The target was a bacterial transcriptional regulator of the PadR family, a group of DNA-binding proteins. The binding site combined a helical surface, bearing tyrosines, glycines and a proline, with a neighboring run of positively charged residues.

Target sequence: MLEVHMPADALPKLTPEQAEMLVLSVLAEGPSYGYAISKSVAARSGGMFSMGPAKLYPMLARLEKQGLISPSWEVVRAEGAGEGSTGRRRKWYTLSDRGRHRLGQHVAAHRRFTSLIDSFIAPREGLPA

Starting sequence of the 63-residue minibinder: QSIDDIDEELLRLIRRGNPRDAMQFLKANASGLEPEEVAWFRRAIRRLRRRQSRSRSSRRDDD

In silico complex, binder last:
Amino acid sequence: MLEVHMPADALPKLTPEQAEMLVLSVLAEGPSYGYAISKSVAARSGGMFSMGPAKLYPMLARLEKQGLISPSWEVVRAEGAGEGSTGRRRKWYTLSDRGRHRLGQHVAAHRRFTSLIDSFIAPREGLPA
Amino acid sequence: QSIDDIDEELLRLIRRGNPRDAMQFLKANASGLEPEEVAWFRRAIRRLRRRQSRSRSSRRDDD
């Protein structure tokens, strides 16, 4: 049996640090809430990365406890449902100053790692096609 | 009634491994969520149910 080879649409696995970096970068563009954050990550990665509620919400709770994001609440109205007399609230998150600093640390670390790896493989990529 | 976020209650039910209650709660509160958000939660609940069904049937692997 041939080894099952996932084509280019196979979803790579993010490290916890990479996942945090993506979520913080979405919030750097403006306040957002859980589903909207997941939607943005999926859209901006062309569907390559998606985060379900079971992974995303524990991360958001941790970031909030660390002071990296700050909560606020807004009354939710459902599209296509009756008028918004439900009274439900939606928890929104805003990136804090500490969160912006943490994002900068993630970006710097990622760029240093990428440059290191490139320095090892660049000579071989210099060979003629 | 609780003013808890719909998302928090759904997450609690999913983490407790309770897909039937989670689906029931989702259906009862869908009007407070966007349709795409409902689908997002439904997928997570279906994944949990599928994992539990495989565990019960197989008893050979933990997925």

All structures, and all judgments of stronger, weaker or unchanged binding, were computed rather than measured.

In the starting model, the binder's third helix laid Trp40, Phe41 and Ala44 around target Pro53, while its Glu36 and Glu37 met target Tyr35. From the first helix, Asp7 and Leu11 reached target Tyr57. Each candidate carried two substitutions in the binder and was compared with the parent sequence, meaning the best design up to that point.

Gly32 to Trp with Glu36 to Ile was predicted to be a setback. Gly32, in the second helix, had only grazed target Ala78 and Arg90. Glu36 had lain against target Tyr35, hydrogen-bonded to it and formed a salt bridge with target Lys39. Isoleucine can make neither polar interaction, and tryptophan needs far more room than glycine. Either could have mattered, but the candidate could not be placed reliably on the target.

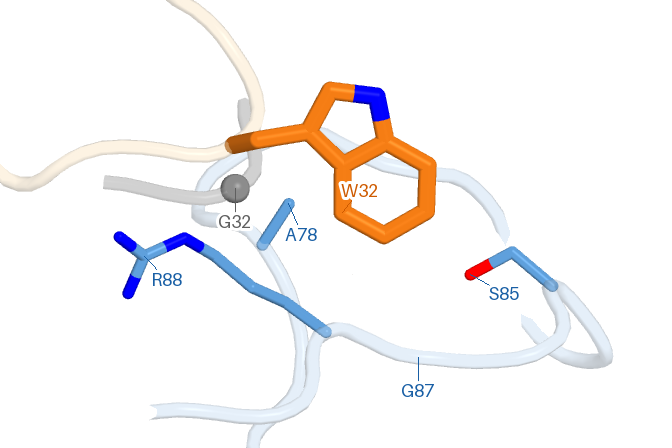
Gly32 to Trp, with the old residue in gray, the new one in orange, and target Ala78, Ser85, Gly87 and Arg88 in blue. Dashes in these pictures mark polar contacts in a single prediction; the text counts only contacts that most of the models share.

Asp4 to Ser with Glu37 to Arg gave a large computed impairment. Asp4, in the opening loop, had merely brushed target Arg88, whereas Glu37 had rested on target Tyr35 and paired with target Arg90. No dependable bound structure emerged. Reversing the charge at position 37 could have turned attraction into repulsion, although that substitution was not tested alone.

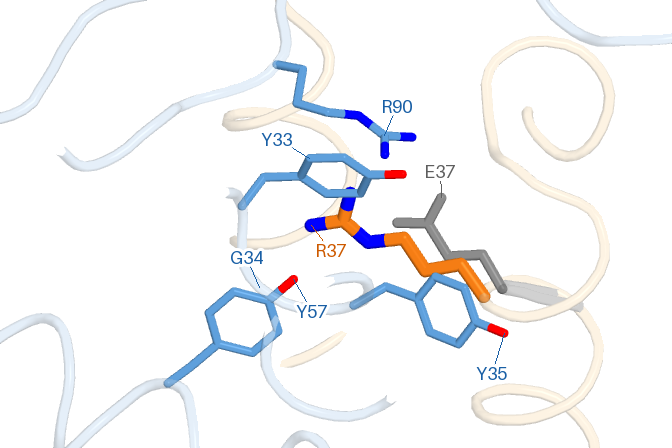
Glu37 to Arg, laid onto the parent's pose, with target Tyr33, Tyr35, Tyr57 and Arg90.

For the candidate with Ser2 to Pro and Ile3 to Pro, predicted affinity held steady. Neither loop residue had kept a lasting contact before. Afterward, Pro2 lay against target Arg89 and Pro3 skimmed it, so a new contact in a model need not bring a gain.

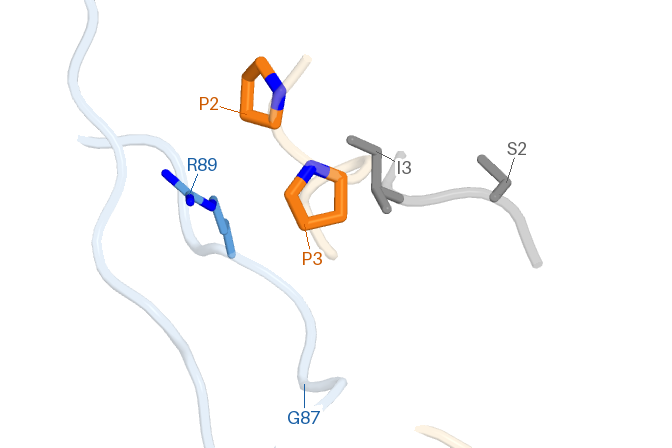
Ser2 to Pro and Ile3 to Pro beside target Gly87 and Arg89.

Gln1 to Ser with Gln52 to Asn behaved in the model as a binder equivalent to the parent sequence. Neither the chain's first residue nor position 52 in the third helix engaged the target steadily, before or after. Exchanging neutral polar side chains there presumably left the interface undisturbed.

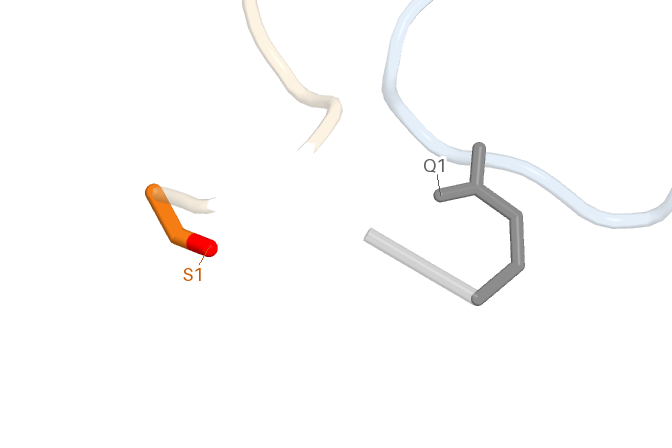
Gln1 to Ser, with the old binder laid onto the new pose and no target residue close enough to draw.

Gln1 to Glu with Asn29 to His was likely a wash. Glu1 came just within reach of target Arg88, while position 29 in the second helix remained without a steady partner. Opposite charges attract, but a glancing encounter at a chain end probably contributed little.

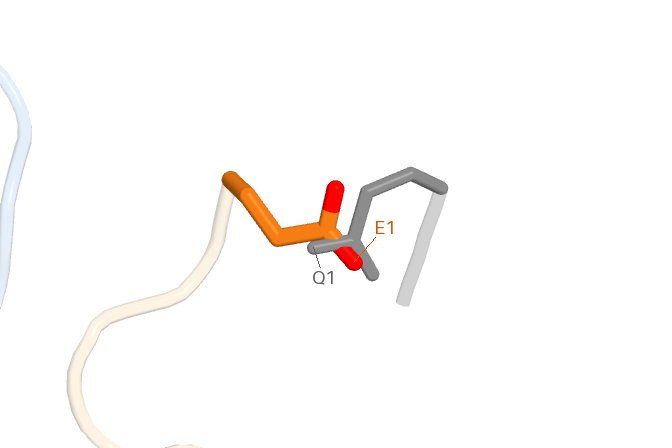
Gln1 to Glu, with the old binder overlaid on the new pose and no target residue in drawing range.

Phe41 to Pro with Ala44 to Leu produced a severe predicted impairment. Phe41 had covered target Pro53 and Tyr57, and Ala44 had sat against that same proline. The new contacts could not be assigned with confidence. Proline removes the aromatic surface and breaks a helix's backbone hydrogen bonding, while leucine might crowd a space that suited a methyl group. Either offered a plausible explanation.

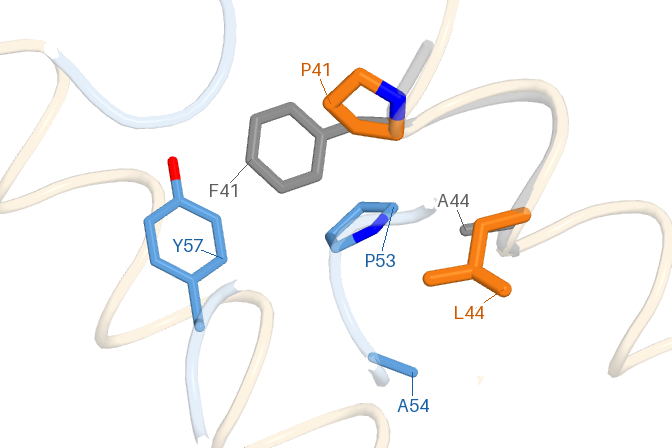
Phe41 to Pro and Ala44 to Leu, laid onto the parent's pose, with target Pro53, Ala54 and Tyr57.

With Asp5 to Tyr and Trp40 to His, predicted affinity declined sharply. Asp5 had hydrogen-bonded to the backbone of target Lys91. Trp40 had nestled among target Gly34, Tyr35, Ser38, Gly52, Pro53, Leu56 and Tyr57, with hydrogen bonds to target Ser38 and the backbone of target Met51. The candidate found no convincing orientation. Histidine can donate a hydrogen bond, but its smaller ring probably could not fill this pocket, and losing Asp5 may have added to the cost.

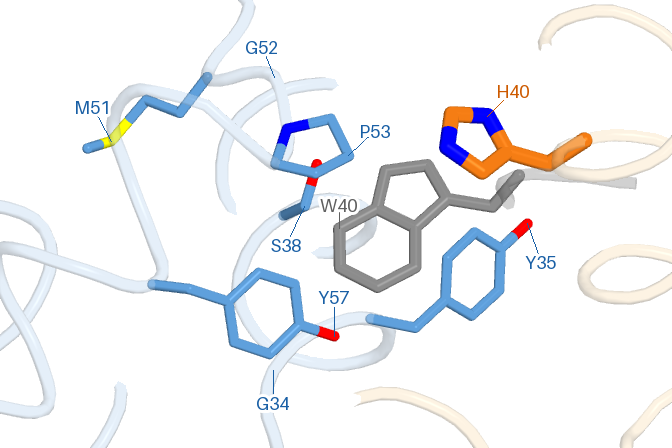
Trp40 to His among target Tyr35, Ser38, Met51, Pro53 and Tyr57.

Ile3 to Ser with Glu37 to Leu was modelled as a badly compromised binder. Its placement was uncertain, leaving only the old contacts to reason from. Ile3 had had no steady partner, whereas Glu37 had engaged target Tyr35 and Arg90. Leucine offers nonpolar surface but no charge, suggesting that simply losing the salt bridge could be costly, even without repulsion.

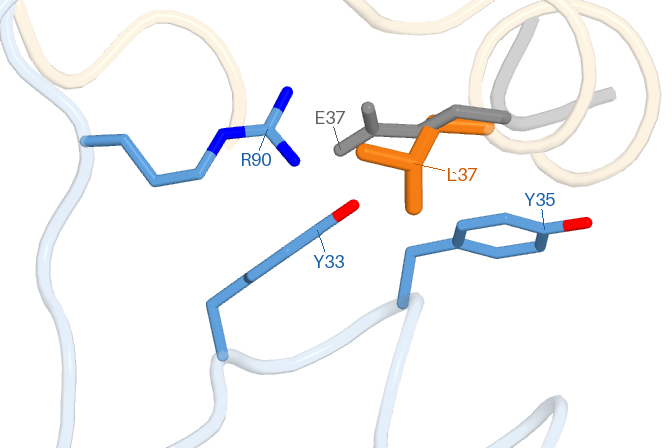
Glu37 to Leu, laid onto the parent's pose, with target Tyr33, Tyr35 and Arg90.

Gln1 to Asp with Ile3 to Asp was predicted to make little difference. Position 1 stayed free of lasting contacts, and Asp3 made only a faint new approach to target Arg89. Extra negative charge in the general vicinity of the target's arginines was apparently not enough to help.

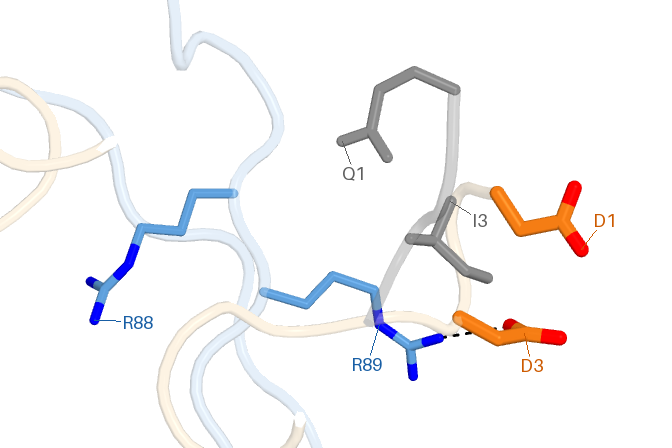
Gln1 to Asp and Ile3 to Asp with target Arg88 and Arg89.

Glu34 to Gln with Trp40 to Met brought a large computed impairment. Glu34, in the loop before the third helix, had lightly touched target Tyr33 and Tyr35, and the candidate yielded no trustworthy bound arrangement. Methionine is hydrophobic but lacks tryptophan's broad ring and its NH donor. This fitted an anchoring role for Trp40, without excluding a cost from neutralizing Glu34.

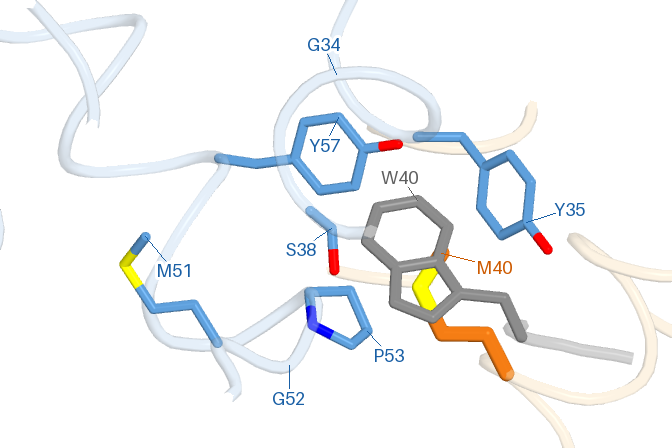
Trp40 to Met among target Tyr35, Ser38, Met51, Pro53 and Tyr57.

For Ser2 to Pro with Leu11 to Ala, predicted affinity improved greatly. Position 2 still had no steady partner. Ala11 kept the contact with target Tyr57 that leucine had made, and binder Glu8 gained a hydrogen bond to target Tyr93. A smaller side chain may have let the first helix settle more comfortably against the target, though neither substitution was tested alone. Both were carried forward into the new parent sequence.

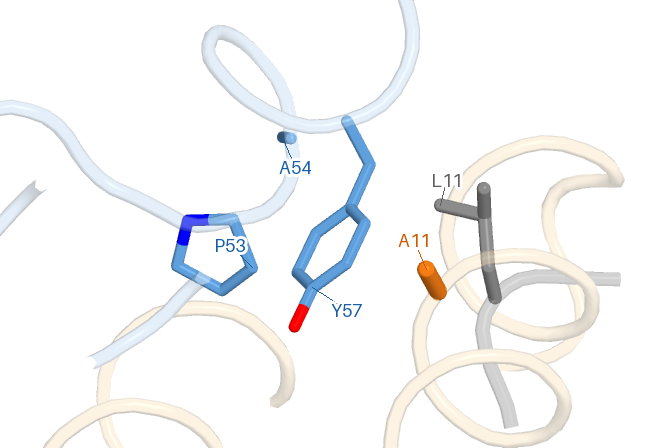
Leu11 to Ala beside target Pro53, Ala54 and Tyr57.

Glu34 to Trp with Glu37 to Tyr behaved as a weaker binder in the prediction. Position 34, previously peripheral, now pressed against target Val76, Arg88 and Arg90. Tyr37 lay against target Tyr33, Tyr35 and Arg90 but could not keep the salt bridge. The binder shifted, gaining a hydrogen bond from its Leu33 backbone to target Arg88, while its Ile6, Asp7 and Glu8 lost their respective interactions with target Arg88, Arg90 and Tyr93. The added aromatic surface apparently did not repay those losses.

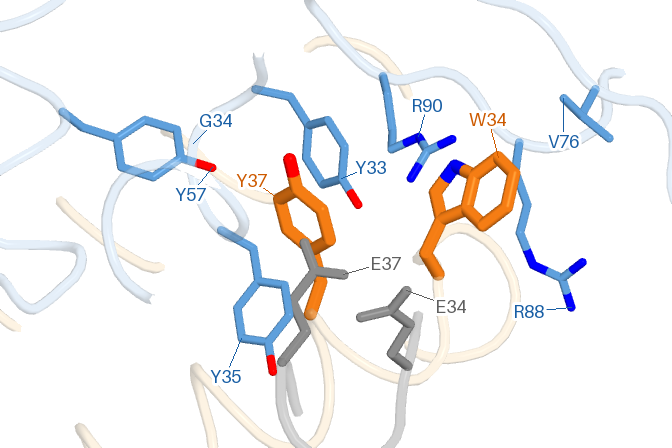
Glu34 to Trp and Glu37 to Tyr with target Tyr33, Tyr35, Val76, Arg88 and Arg90.

Glu8 to Ala with Gly32 to Arg was likely a setback. Glu8 had leaned on target Lys91 and hydrogen-bonded to target Tyr93, whereas Ala8 only skimmed target Tyr57. Arg32 turned a faint contact with target Arg88 into close packing and a backbone hydrogen bond. The binder moved, its Ala11 reaching target Pro53 and its Asp7 trading target Arg90 for Arg88. Glu8 may have helped position the first helix, but Arg32 could equally have driven the rearrangement.

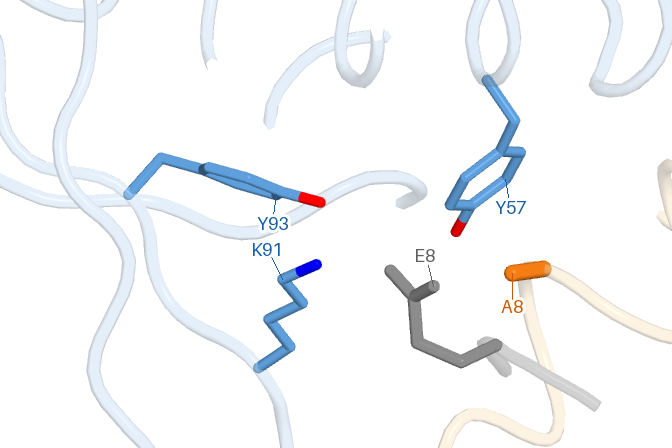
Glu8 to Ala near target Tyr57, Lys91 and Tyr93.

Asp5 to Ile with Glu36 to Tyr led to a severe predicted impairment. In this parent sequence Asp5 only brushed target Trp73, Arg89 and Arg90, and Ile5 retained just the first of these. Tyr36 still lay on target Tyr35 but lost both the hydrogen bond to it and the salt bridge to target Lys39. Binder Ile6, Asp7 and Trp40 also lost their respective links to target Arg88, Arg90 and the Met51 backbone. One or both of the replaced acids may therefore have helped align the wider interface.

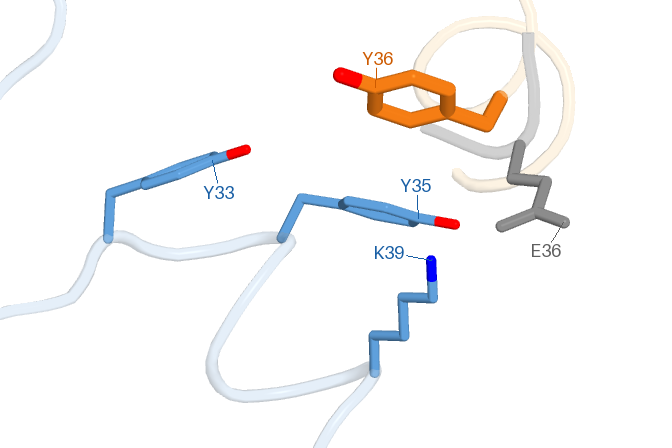
Glu36 to Tyr beside target Tyr33, Tyr35 and Lys39.

With Ile3 to Pro and Asp5 to Gly, computed affinity improved. Position 3 gave up a slight contact with target Arg88, Gly5 only grazed target Arg89, and binder Glu8 lost its hydrogen bond to target Tyr93. These contacts did not explain the gain. Proline restricts the backbone and glycine frees it, so a more suitable loop shape was one possibility. Both substitutions joined the parent sequence.

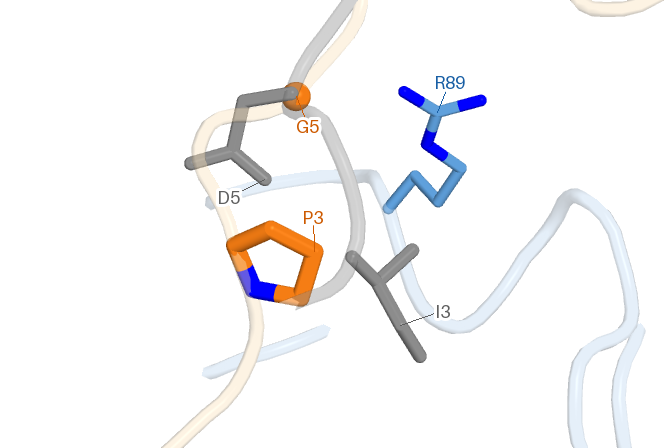
Ile3 to Pro and Asp5 to Gly near target Arg89, with the old binder laid onto the new pose.

Arg15 to Phe with Trp40 to Met was modelled as a compromised binder. Position 15 in the first helix, previously without a steady partner, now met target Pro58, and binder Glu34 settled against target Tyr35. Met40, however, reached only Tyr35 and Pro53 in the target pocket and made neither of tryptophan's hydrogen bonds. The new peripheral contacts probably could not offset a poorly filled center.

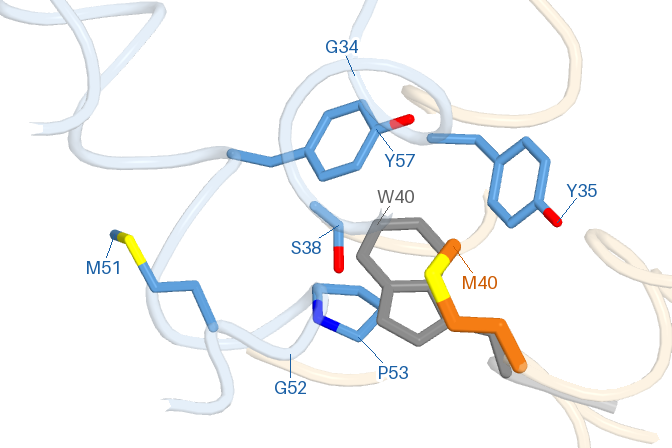
Trp40 to Met with target Gly34, Tyr35, Ser38, Met51, Gly52, Pro53 and Tyr57.

Pro2 to Ala with Asp4 to Asn was a predicted setback. Position 2 exchanged a marginal contact with target Arg88 for one with target Trp73, and position 4 lost its light touch on target Arg89. Such small changes gave no clear explanation, though a looser loop or weaker charge attraction might have contributed.

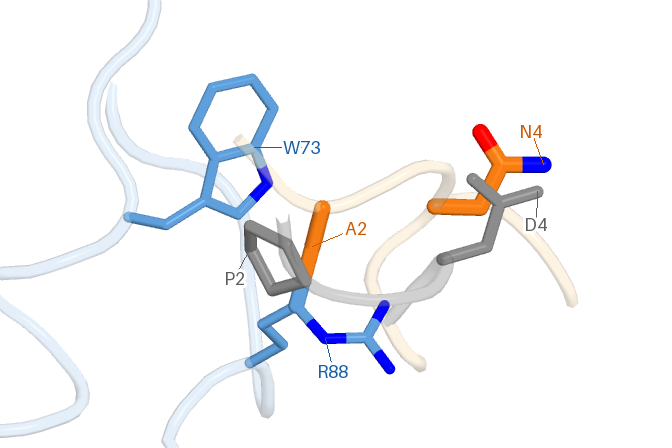
Pro2 to Ala and Asp4 to Asn with target Trp73 and Arg88.

Glu8 to Arg with Glu34 to Asp amounted to a probable impairment in the model. Arg8 lay against target Tyr57 and Lys91 and hydrogen-bonded to target Tyr93, but it put a positive charge beside that lysine, where glutamate had offered a negative one. The shorter Asp34 lost the hydrogen bond that Glu34 had by then formed with target Tyr33, and binder Asp7 lost its salt bridge to target Arg90. Repulsion and reduced reach were both plausible causes.

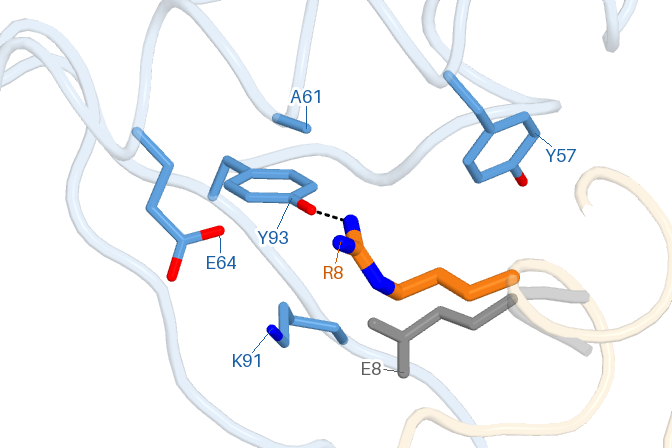
Glu8 to Arg among target Tyr57, Ala61, Glu64, Lys91 and Tyr93.

The best design overall combined Ser2 to Pro, Ile3 to Pro, Asp5 to Gly and Leu11 to Ala. It was predicted to bind far better than the starting design, and its interface was modelled with confidence.

Final sequence: QPPDGIDEELARLIRRGNPRDAMQFLKANASGLEPEEVAWFRRAIRRLRRRQSRSRSSRRDDD

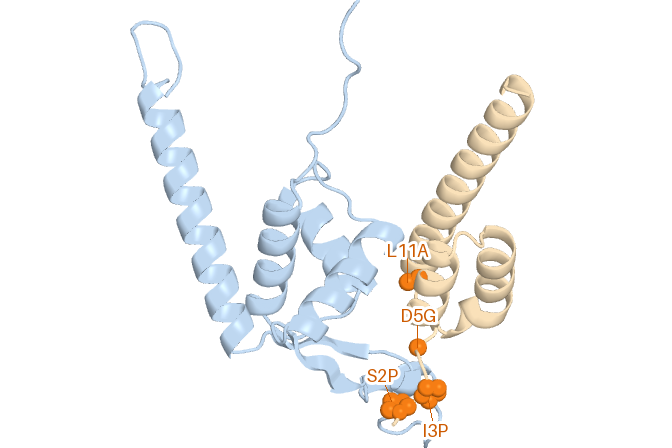
The final complex, with the target in pale blue, the binder in pale orange and the side chains that differ from the start as orange spheres.

The predictions favored a binder centered on tryptophan at position 40, filling the pocket between target Tyr35, Pro53 and Tyr57 and hydrogen-bonding to target Ser38 and the Met51 backbone. Around it, binder Phe41, Ala44, Ile14 and a small Ala11 supplied nonpolar cover for target Pro53, Ala54 and Tyr57. Acidic binder residues formed the rim: Asp7 and Glu37 paired with target Arg90, Glu8 lay along target Lys91, and Glu34 and Glu36 hydrogen-bonded to target Tyr33 and Tyr35, respectively. The favored opening loop held prolines at 2 and 3 and glycine at 5, despite making little direct contact.

Because substitutions came in pairs, the preferences at single positions remained inferences. Within that limit, the predictions argued against shrinking Trp40, introducing proline at 41 together with bulk at 44, and replacing the acids at 8, 36 or 37 with nonpolar, aromatic or positive side chains. Extra contact at the edges was not favored when it came at the expense of the tryptophan pocket or the charge pairing with target Arg90.